Interviewer: The target is the dehydrogenase (DH) domain-containing protein from Actinomadura rubrisoli.

Target sequence: MGKGNEAGEAGMSERFDGSEHPHAYPLLYALGNALDRRGFTTSVGARAVTVARRGDVSLRTQTITCKPRPIDGDRLWFFDALGEPIAQADHVIDAAVIIAADLAPRDVATGGEL

Starting minibinder: SRWGIRGMTVEEMVAEFKRLSPEEREAFLEELLDVGLDPNDLAKALWIITASASPEERENIFRVLERKRAAQ

Folding the sequences together gives this model.
């Protein structure tokens, strides 16, 4: 995954305020769609996707960002709320699987998938 | 569908987008977003399309994306 055009654009919008990579939104959008298909409720913004499992009474959420990873040649990666890397941003299915596992029901260890 | 996007590779999607008029590009994006693409392909197509776009075209693309999410 390469880089897009650098932001020499006039004016900063909320989608490009300089705190995120200029092309993060399309990748976050794709992640949001993948999570929607896996039974999550998502809110896709310019800087992050906020995600929660539908019907999860614990109301746990995760916030996912997208930015260059310095130790991986500045390739775009998704990161969790703690800043830990999840997956390369063009590996959206891998990211969705990892996020889904993180948000799995915690009190159901055996006997079934809900 | 107007373009048969489900049968296209990412490279074909990008090439078609670049051939289209501005009005057609908006309709193409809407079909691309509705067709249920593999998430990895969607990410690649959107990234490449936005990376090669002028600032004005990028804003138009983002408006379409935001509109589709709001309609969900």
């Amino acid at each position: 995954m390469g880089k897009g055009n650098e932001a020499g654009e006039a004016g900063m919008s909320e989608r490009f305020d300089g705190s995120e990579h200029p092309h993060a939104y399309p990748l976050l959008y794709a992640l949001g769609n993948a999570l929607d298909r896996r039974g999550f409720t998502t809110s896709v913004g310019a800087r992050a996707v906020t995600v929660a499992r539908r019907g999860d009474v614990s109301l746990r959420t995760q916030t996912i960002t997208c930015k260059p990873r310095p130790i991986d040649g500045d390739r775009l990666w998704f990161f969790d709320a703690l800043g830990e890397p999840i997956a390369q941003a063009d590996h959206v299915i891998d990211a969705a699987v990892i996020i889904a596992a993180d948000l799995a029901p915690r009190d159901v260890a055996t006997g079934g998938e809900l | 569908s107007r373009w048969g996007i489900r049968g296209m590779t990412v490279e074909e999607m990008v090439a078609e987008f670049k051939r289209l008029s501005p009005e057609e590009r908006e309709a193409f994006l809407e079909e691309l977003l509705d067709v249920g693409l593999d998430p990895n392909d969607l990410a690649k197509a959107l990234w490449i399309i936005t990376a090669s776009a002028s600032p004005e075209e990028r804003e138009n693309i983002f408006r379409v994306l935001e509109r589709k999410r709001a309609a969900q």

Designer: Every structure and binding effect described here is computed rather than measured.

Interviewer: Binder Leu42, in helix 3, rests against target Ala30. What does p.Leu42Asn do?

Designer: Predicted affinity is far lower than at the start, and no reliable pose emerges. A polar amide probably suits alanine's methyl group less well than leucine does.

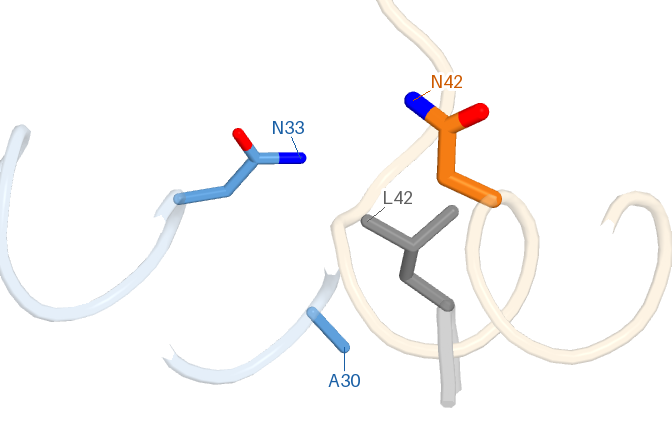
The p.Leu42Asn site beside target Ala30 and Asn33, with the old side chain gray, the new one orange and target residues blue. The close-ups each come from a single predicted structure, whose polar contacts are dashed; some don't hold up in repeat predictions, and the text doesn't count them.

Interviewer: And p.Leu33Tyr/p.Glu59Met/p.Glu66Ile? Leu33 meets target Tyr29, Glu59 grazes target Ser13 and Arg15, and Glu66 contacts target Tyr25 and forms a salt bridge with Arg15.

Designer: This design is predicted to bind far worse, with no dependable placement. Isoleucine cannot keep the salt bridge, though the other changes may also contribute.

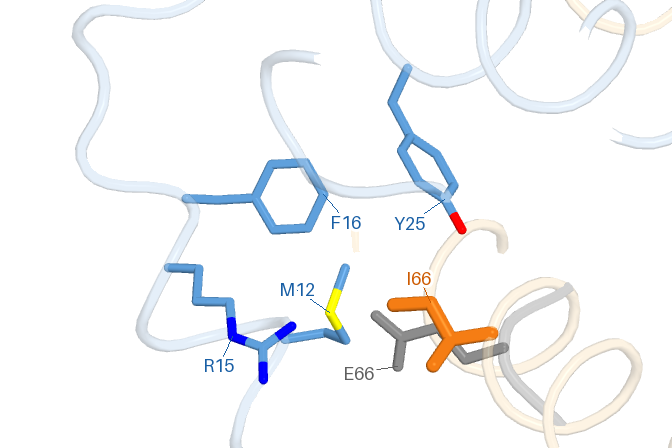
The p.Glu66Ile site with target Arg15, Phe16 and Tyr25.

Interviewer: Binder Asn40 hydrogen-bonds to the backbone of target Val92 and Ile93, while binder Arg58 leans on target His23. What about p.Asn40Ser/p.Arg58Lys?

Designer: The pair is predicted to destabilize the complex greatly, leaving its geometry uncertain. Lysine keeps the charge, but serine may be too short to reach that backbone.

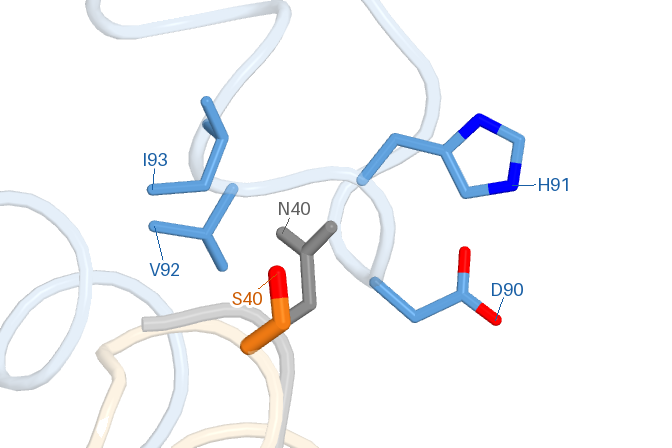
The p.Asn40Ser site with target His91, Val92 and Ile93.

Interviewer: How does p.Leu33Lys/p.Arg58Tyr fare, replacing side chains that touch target Tyr29 and His23?

Designer: It is expected to be a much weaker binder and has no convincing pose. Lysine may pack poorly against Tyr29, or a rigid ring may not fit where flexible arginine does.

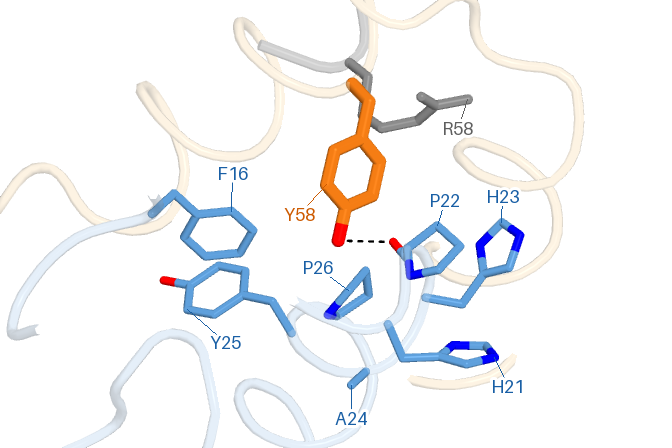
The p.Arg58Tyr site with target Pro22, His23 and Pro26.

Interviewer: Take p.Pro39Trp/p.Ala53Gln/p.Leu65Met. Pro39 nestles among target Ala34, Val92 and Ile93, loop residue Ala53 has no lasting contact, and Leu65 touches target Tyr25 and Tyr29.

Designer: Predicted affinity is much lower, with no clear docking. Tryptophan may overfill proline's niche, but its effect is not isolated.

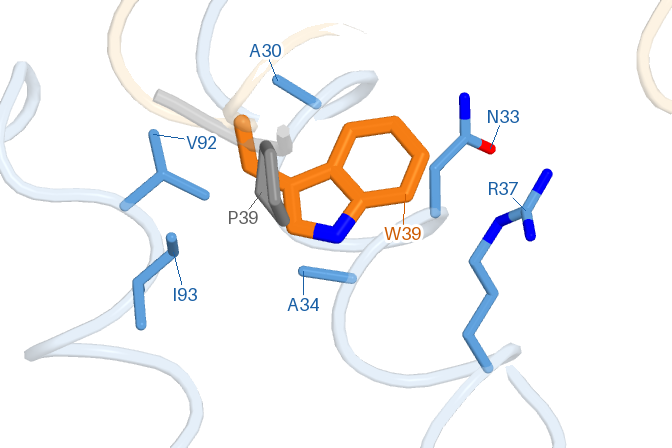
The p.Pro39Trp site with target Ala34, Val92 and Ile93.

Interviewer: Binder Trp47, in helix 3, touches target Met1, Lys3 and Leu27. What follows from p.Trp47Tyr?

Designer: This design is predicted to bind better and becomes the current lead. Tyr47 keeps target Leu27 and trades the N-terminal contacts for His23 and Leu76. The smaller ring may sit better against the folded surface, although binder Arg69 loses its hydrogen bond to target Asn33.

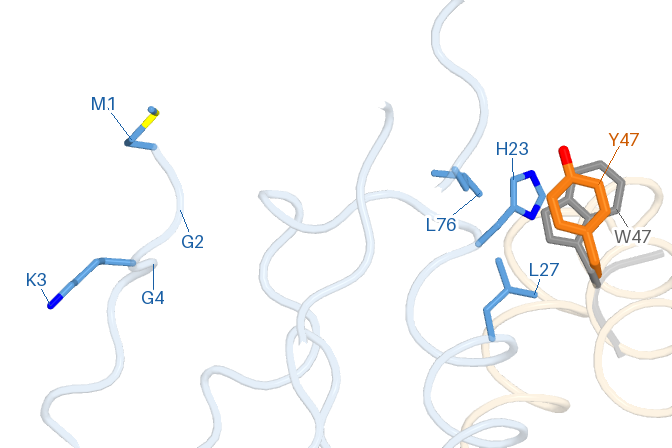
The p.Trp47Tyr site with target Met1, Lys3, His23, Leu27 and Leu76.

Interviewer: What about adding p.Leu46Glu/p.Glu66Val/p.Arg69Leu? Leu46 skims target Pro26 and Tyr29, and Glu66 pairs with target Arg15. Arg69 lies on target Tyr29 and Val44, pairs with Asp36 and hydrogen-bonds to Thr42.

Designer: Together they are predicted to destabilize the complex severely, and no trustworthy pose remains. Removing the salt bridges while putting a charge near nonpolar surface is a plausible cause.

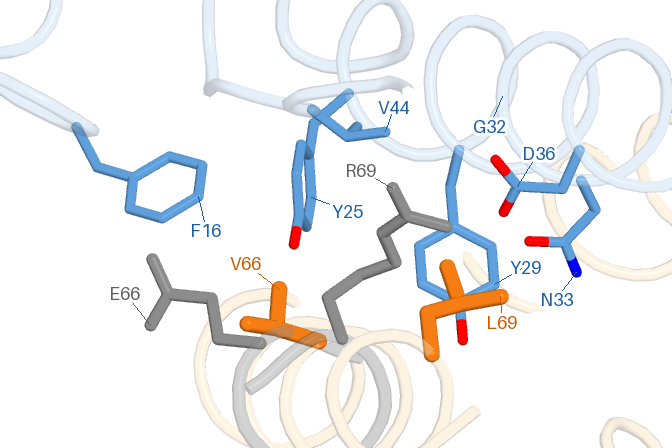
The p.Arg69Leu/p.Glu66Val changes laid onto the earlier design's pose, with target Tyr25, Tyr29, Asp36 and Val44.

Interviewer: In binder helix 4, Arg58 now brushes target Pro22, and Phe62 sits against target Phe16, Tyr25 and Pro26. What does p.Arg58Pro/p.Phe62Tyr give?

Designer: Predicted affinity is far lower than the current lead's. Tyr62 keeps the ring contacts and hydrogen-bonds to the backbone of target Pro22, while Pro58 makes no lasting contact. Proline may disrupt the helix enough to outweigh that bond.

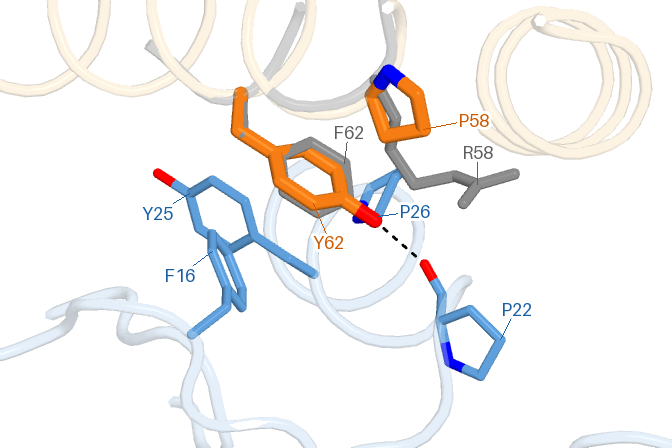
The p.Phe62Tyr/p.Arg58Pro sites with target Phe16, Pro22, Tyr25 and Pro26.

Interviewer: And p.Leu42Phe/p.Ala43Val? Leu42 meets target Ala30, and Ala43 lightly touches target Leu27, Ala30, Ala89 and Val92.

Designer: The design is expected to be a far weaker binder, without a credible placement. Both side chains grow, which may hold helix 3 away from the target.

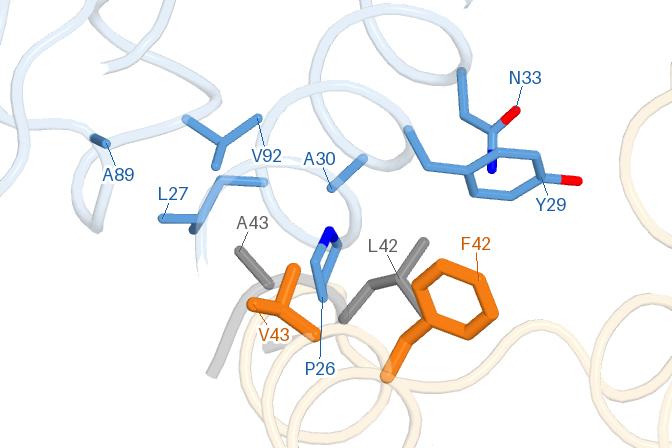
The p.Ala43Val/p.Leu42Phe sites with target Leu27, Ala30 and Val92.

Interviewer: Consider p.Leu33Phe/p.Phe62Leu/p.Lys68Glu. Leu33 contacts target Tyr29, which Lys68 only grazes, and Phe62 covers target Phe16, Tyr25 and Pro26.

Designer: It is predicted to bind much worse, and the pose is unresolved. Losing the aromatic ring at binder position 62 is one suspect.

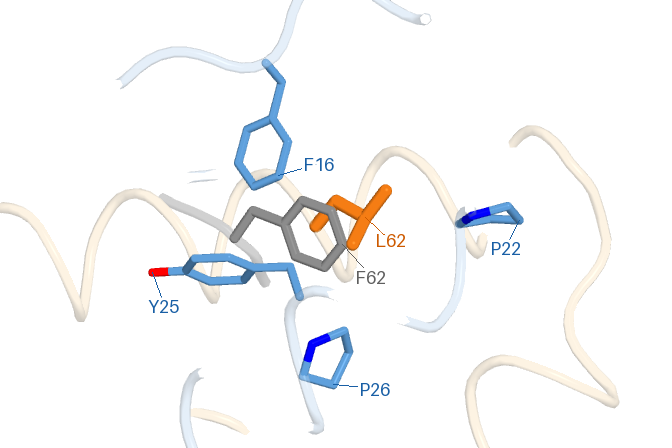
The p.Phe62Leu site with target Phe16, Tyr25 and Pro26.

Interviewer: What of p.Leu33Gln/p.Phe62Leu/p.Leu65Gly, where the old residues together cover target Phe16, Tyr25, Pro26 and Tyr29?

Designer: Predicted affinity is again far lower, with no reliable arrangement. These changes probably strip nonpolar cover from that patch, and glycine may also loosen helix 4.

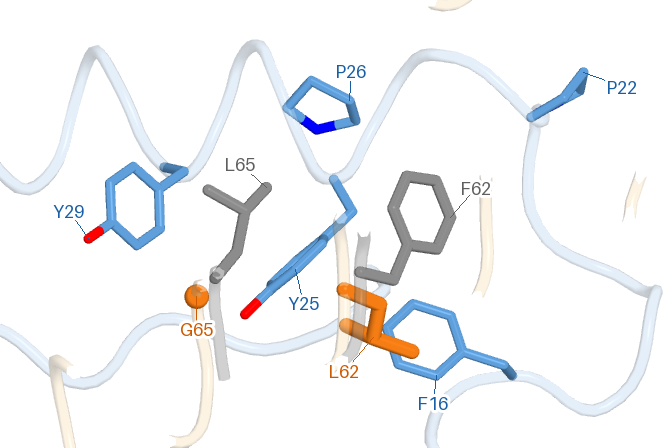
The p.Phe62Leu/p.Leu65Gly changes laid onto the earlier design's pose, with target Phe16, Tyr25 and Tyr29.

Interviewer: Binder Asn40 holds the backbone of target Val92 and Ile93, and binder Leu65 meets target Tyr25 and Tyr29. How about p.Asn40Asp/p.Leu65Ile?

Designer: The pair is predicted to destabilize the complex greatly. Asp40 keeps the hydrogen bonds and Ile65 adds target Pro26, so the contacts do not explain it. Repulsion from target Asp90, or isoleucine's lower helix preference, might contribute.

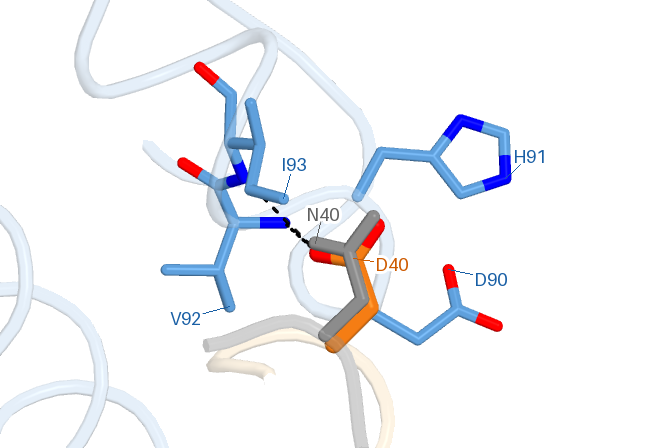
The p.Asn40Asp site with target Asp90, Val92 and Ile93.

Interviewer: What happens with p.Phe62Tyr/p.Leu65Met? Phe62 lies on target Phe16, Tyr25 and Pro26, and Leu65 on target Tyr25 and Tyr29.

Designer: This is expected to be a stronger binder, and both changes join the current lead. The packing persists, Tyr62 hydrogen-bonds to the backbone of target Pro22, and binder Arg69 regains its bond to target Asn33. The hydroxyl may anchor the ring while flexible methionine adjusts alongside. Each change appears in an earlier losing design, suggesting that its companions or context matter there.

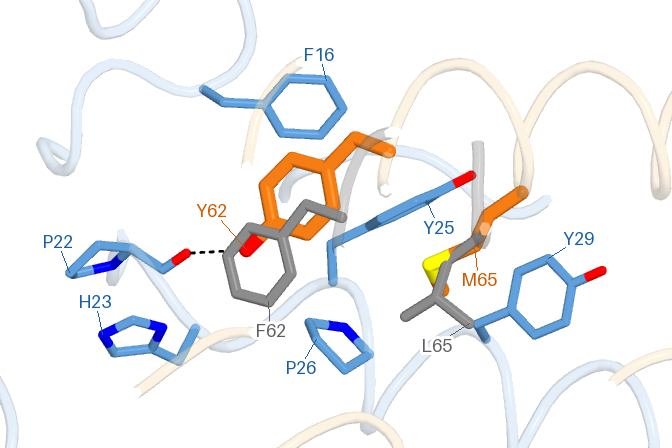
The p.Phe62Tyr/p.Leu65Met sites with target Phe16, Pro22, Tyr25 and Tyr29.

Interviewer: And p.Asn40Val/p.Tyr62Met? Both old residues bond to target backbone, Asn40 at Val92 and Ile93, and Tyr62 at Pro22.

Designer: The design is predicted to bind far worse and lacks a clear pose. Neither new side chain can replace those hydrogen bonds, which is the likely cost.

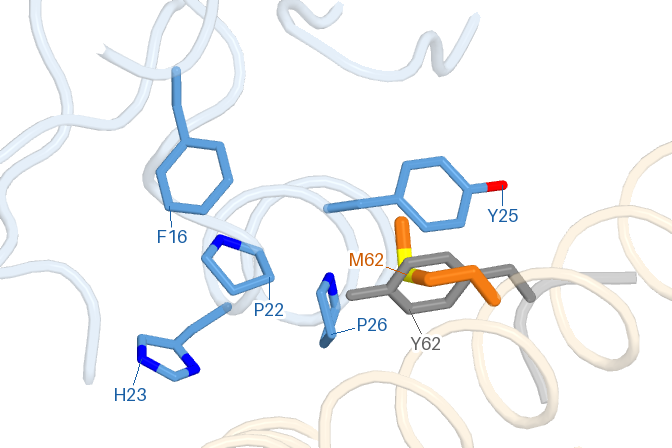
The p.Tyr62Met site with target Phe16, Pro22 and Tyr25.

Interviewer: Take p.Ala43Gly/p.Thr50Ala/p.Ser54Pro. Ala43 skims target Leu27, Ala30, Ala89 and Val92, Thr50 rests on target Pro26, and loop residue Ser54 has no regular partner.

Designer: Predicted affinity is higher, making this the current lead. Gly43 grazes target Pro26, Leu27 and Ala30, Ala50 brushes target His23 and Pro26, and Pro54 stays unengaged. Binder Arg69 loses its bond to target Asn33. The contacts offer little explanation; smaller residues may let helix 3 settle, or proline may stiffen the loop.

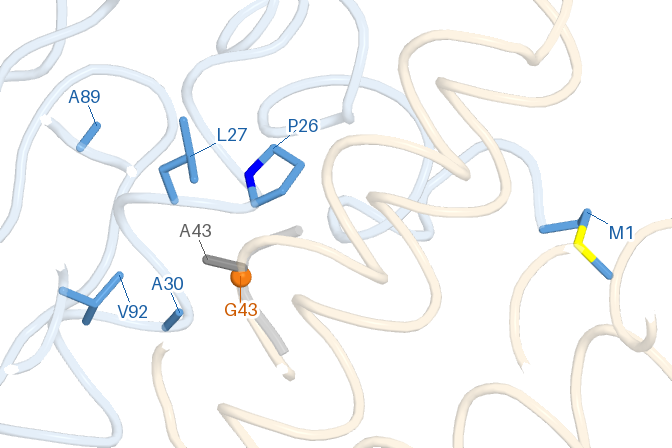
The p.Ala43Gly site with target Pro26, Leu27 and Ala30.

Interviewer: What about p.Pro39Tyr/p.Ala51His/p.Glu66Asp? Pro39 touches target Ala34, Arg37, Val92 and Ile93, Ala51 meets target His23, and Glu66 pairs with target Arg15.

Designer: It is expected to be a weaker binder. His51 hydrogen-bonds to target His23, but Tyr39 leaves target Val92 and Ile93, and Asp66 trades the salt bridge for a hydrogen bond to target Tyr25. Binder Leu37 and Arg69 also lose bonds to target Arg37 and the Thr42 backbone, respectively. These losses probably outweigh the gains.

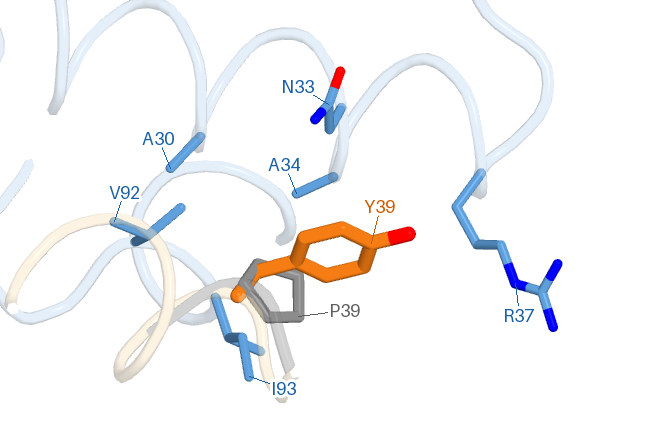
The p.Pro39Tyr site with target Ala34, Arg37, Val92 and Ile93.

Interviewer: Binder Tyr62 engages target Phe16, Pro22, Tyr25 and Pro26, while its neighbor Arg63 has no persistent contact. How does p.Tyr62Trp/p.Arg63His fare?

Designer: Predicted affinity is much lower. Trp62 keeps target Phe16 and Tyr25 but loses Pro26 and the Pro22 bond, and His63 remains unengaged. The larger ring probably fits this site poorly.

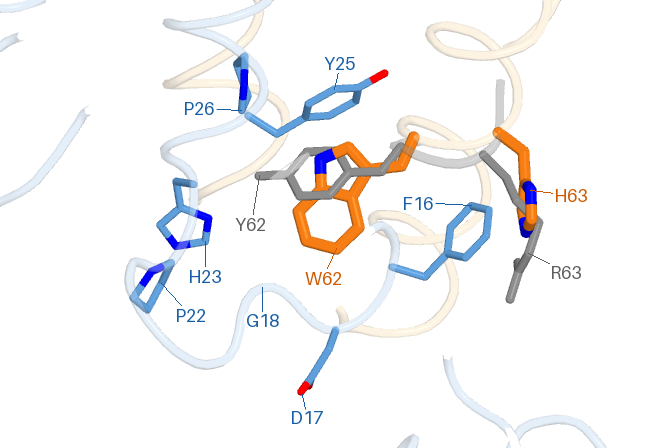
The p.Tyr62Trp/p.Arg63His sites with target Phe16, Pro22, Tyr25 and Pro26.

Interviewer: And p.Asn40Trp, replacing the amide that bonds to target Val92 and Ile93?

Designer: This change alone is predicted to destabilize the complex severely, leaving no dependable pose. Bulky tryptophan probably cannot reproduce asparagine's fit to that backbone.

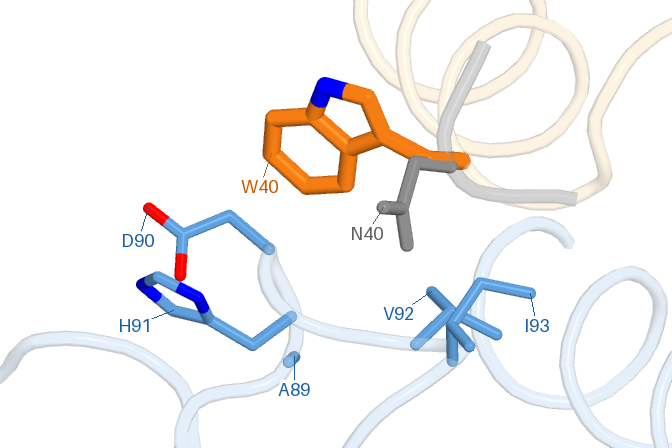
The p.Asn40Trp site with target His91, Val92 and Ile93.

Interviewer: Which design is best overall?

Designer: The one carrying p.Ala43Gly/p.Trp47Tyr/p.Thr50Ala/p.Ser54Pro/p.Phe62Tyr/p.Leu65Met. It is predicted to bind far better than the start, with a confidently modelled interface.

Final sequence: SRWGIRGMTVEEMVAEFKRLSPEEREAFLEELLDVGLDPNDLGKALYIIAASAPPEERENIYRVMERKRAAQ

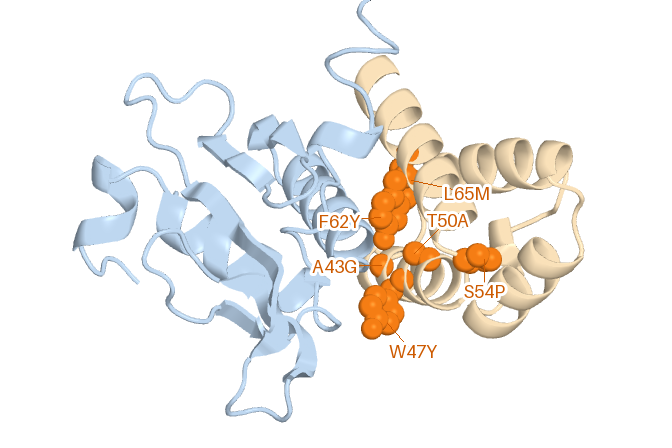
The whole final complex, with the target pale blue, the binder pale orange and side chains that differ from the start as orange spheres.

Interviewer: What does this target want from a binder?

Designer: On binder helix 3, the predictions favor compact Pro39, the neutral amide of Asn40 facing target backbone, nonpolar Leu42 against target Ala30, and Tyr47 against target His23, Leu27 and Leu76. Small binder residues at 43 and 50, with loop Pro54, are supported only as a group.

On helix 4, they favor Tyr62 with Met65 over the target's aromatic patch, and retain Glu66 and Arg69 opposite target Arg15 and Asp36. Binder Leu33 also stays, covering target Tyr29.

They disfavor asparagine at binder position 42 and tryptophan at 40. Less certainly, since the changes come in combination, they argue against bulk at 39, 42 or 43, proline within helix 4, lost salt bridges, and a nonaromatic or oversized residue at 62.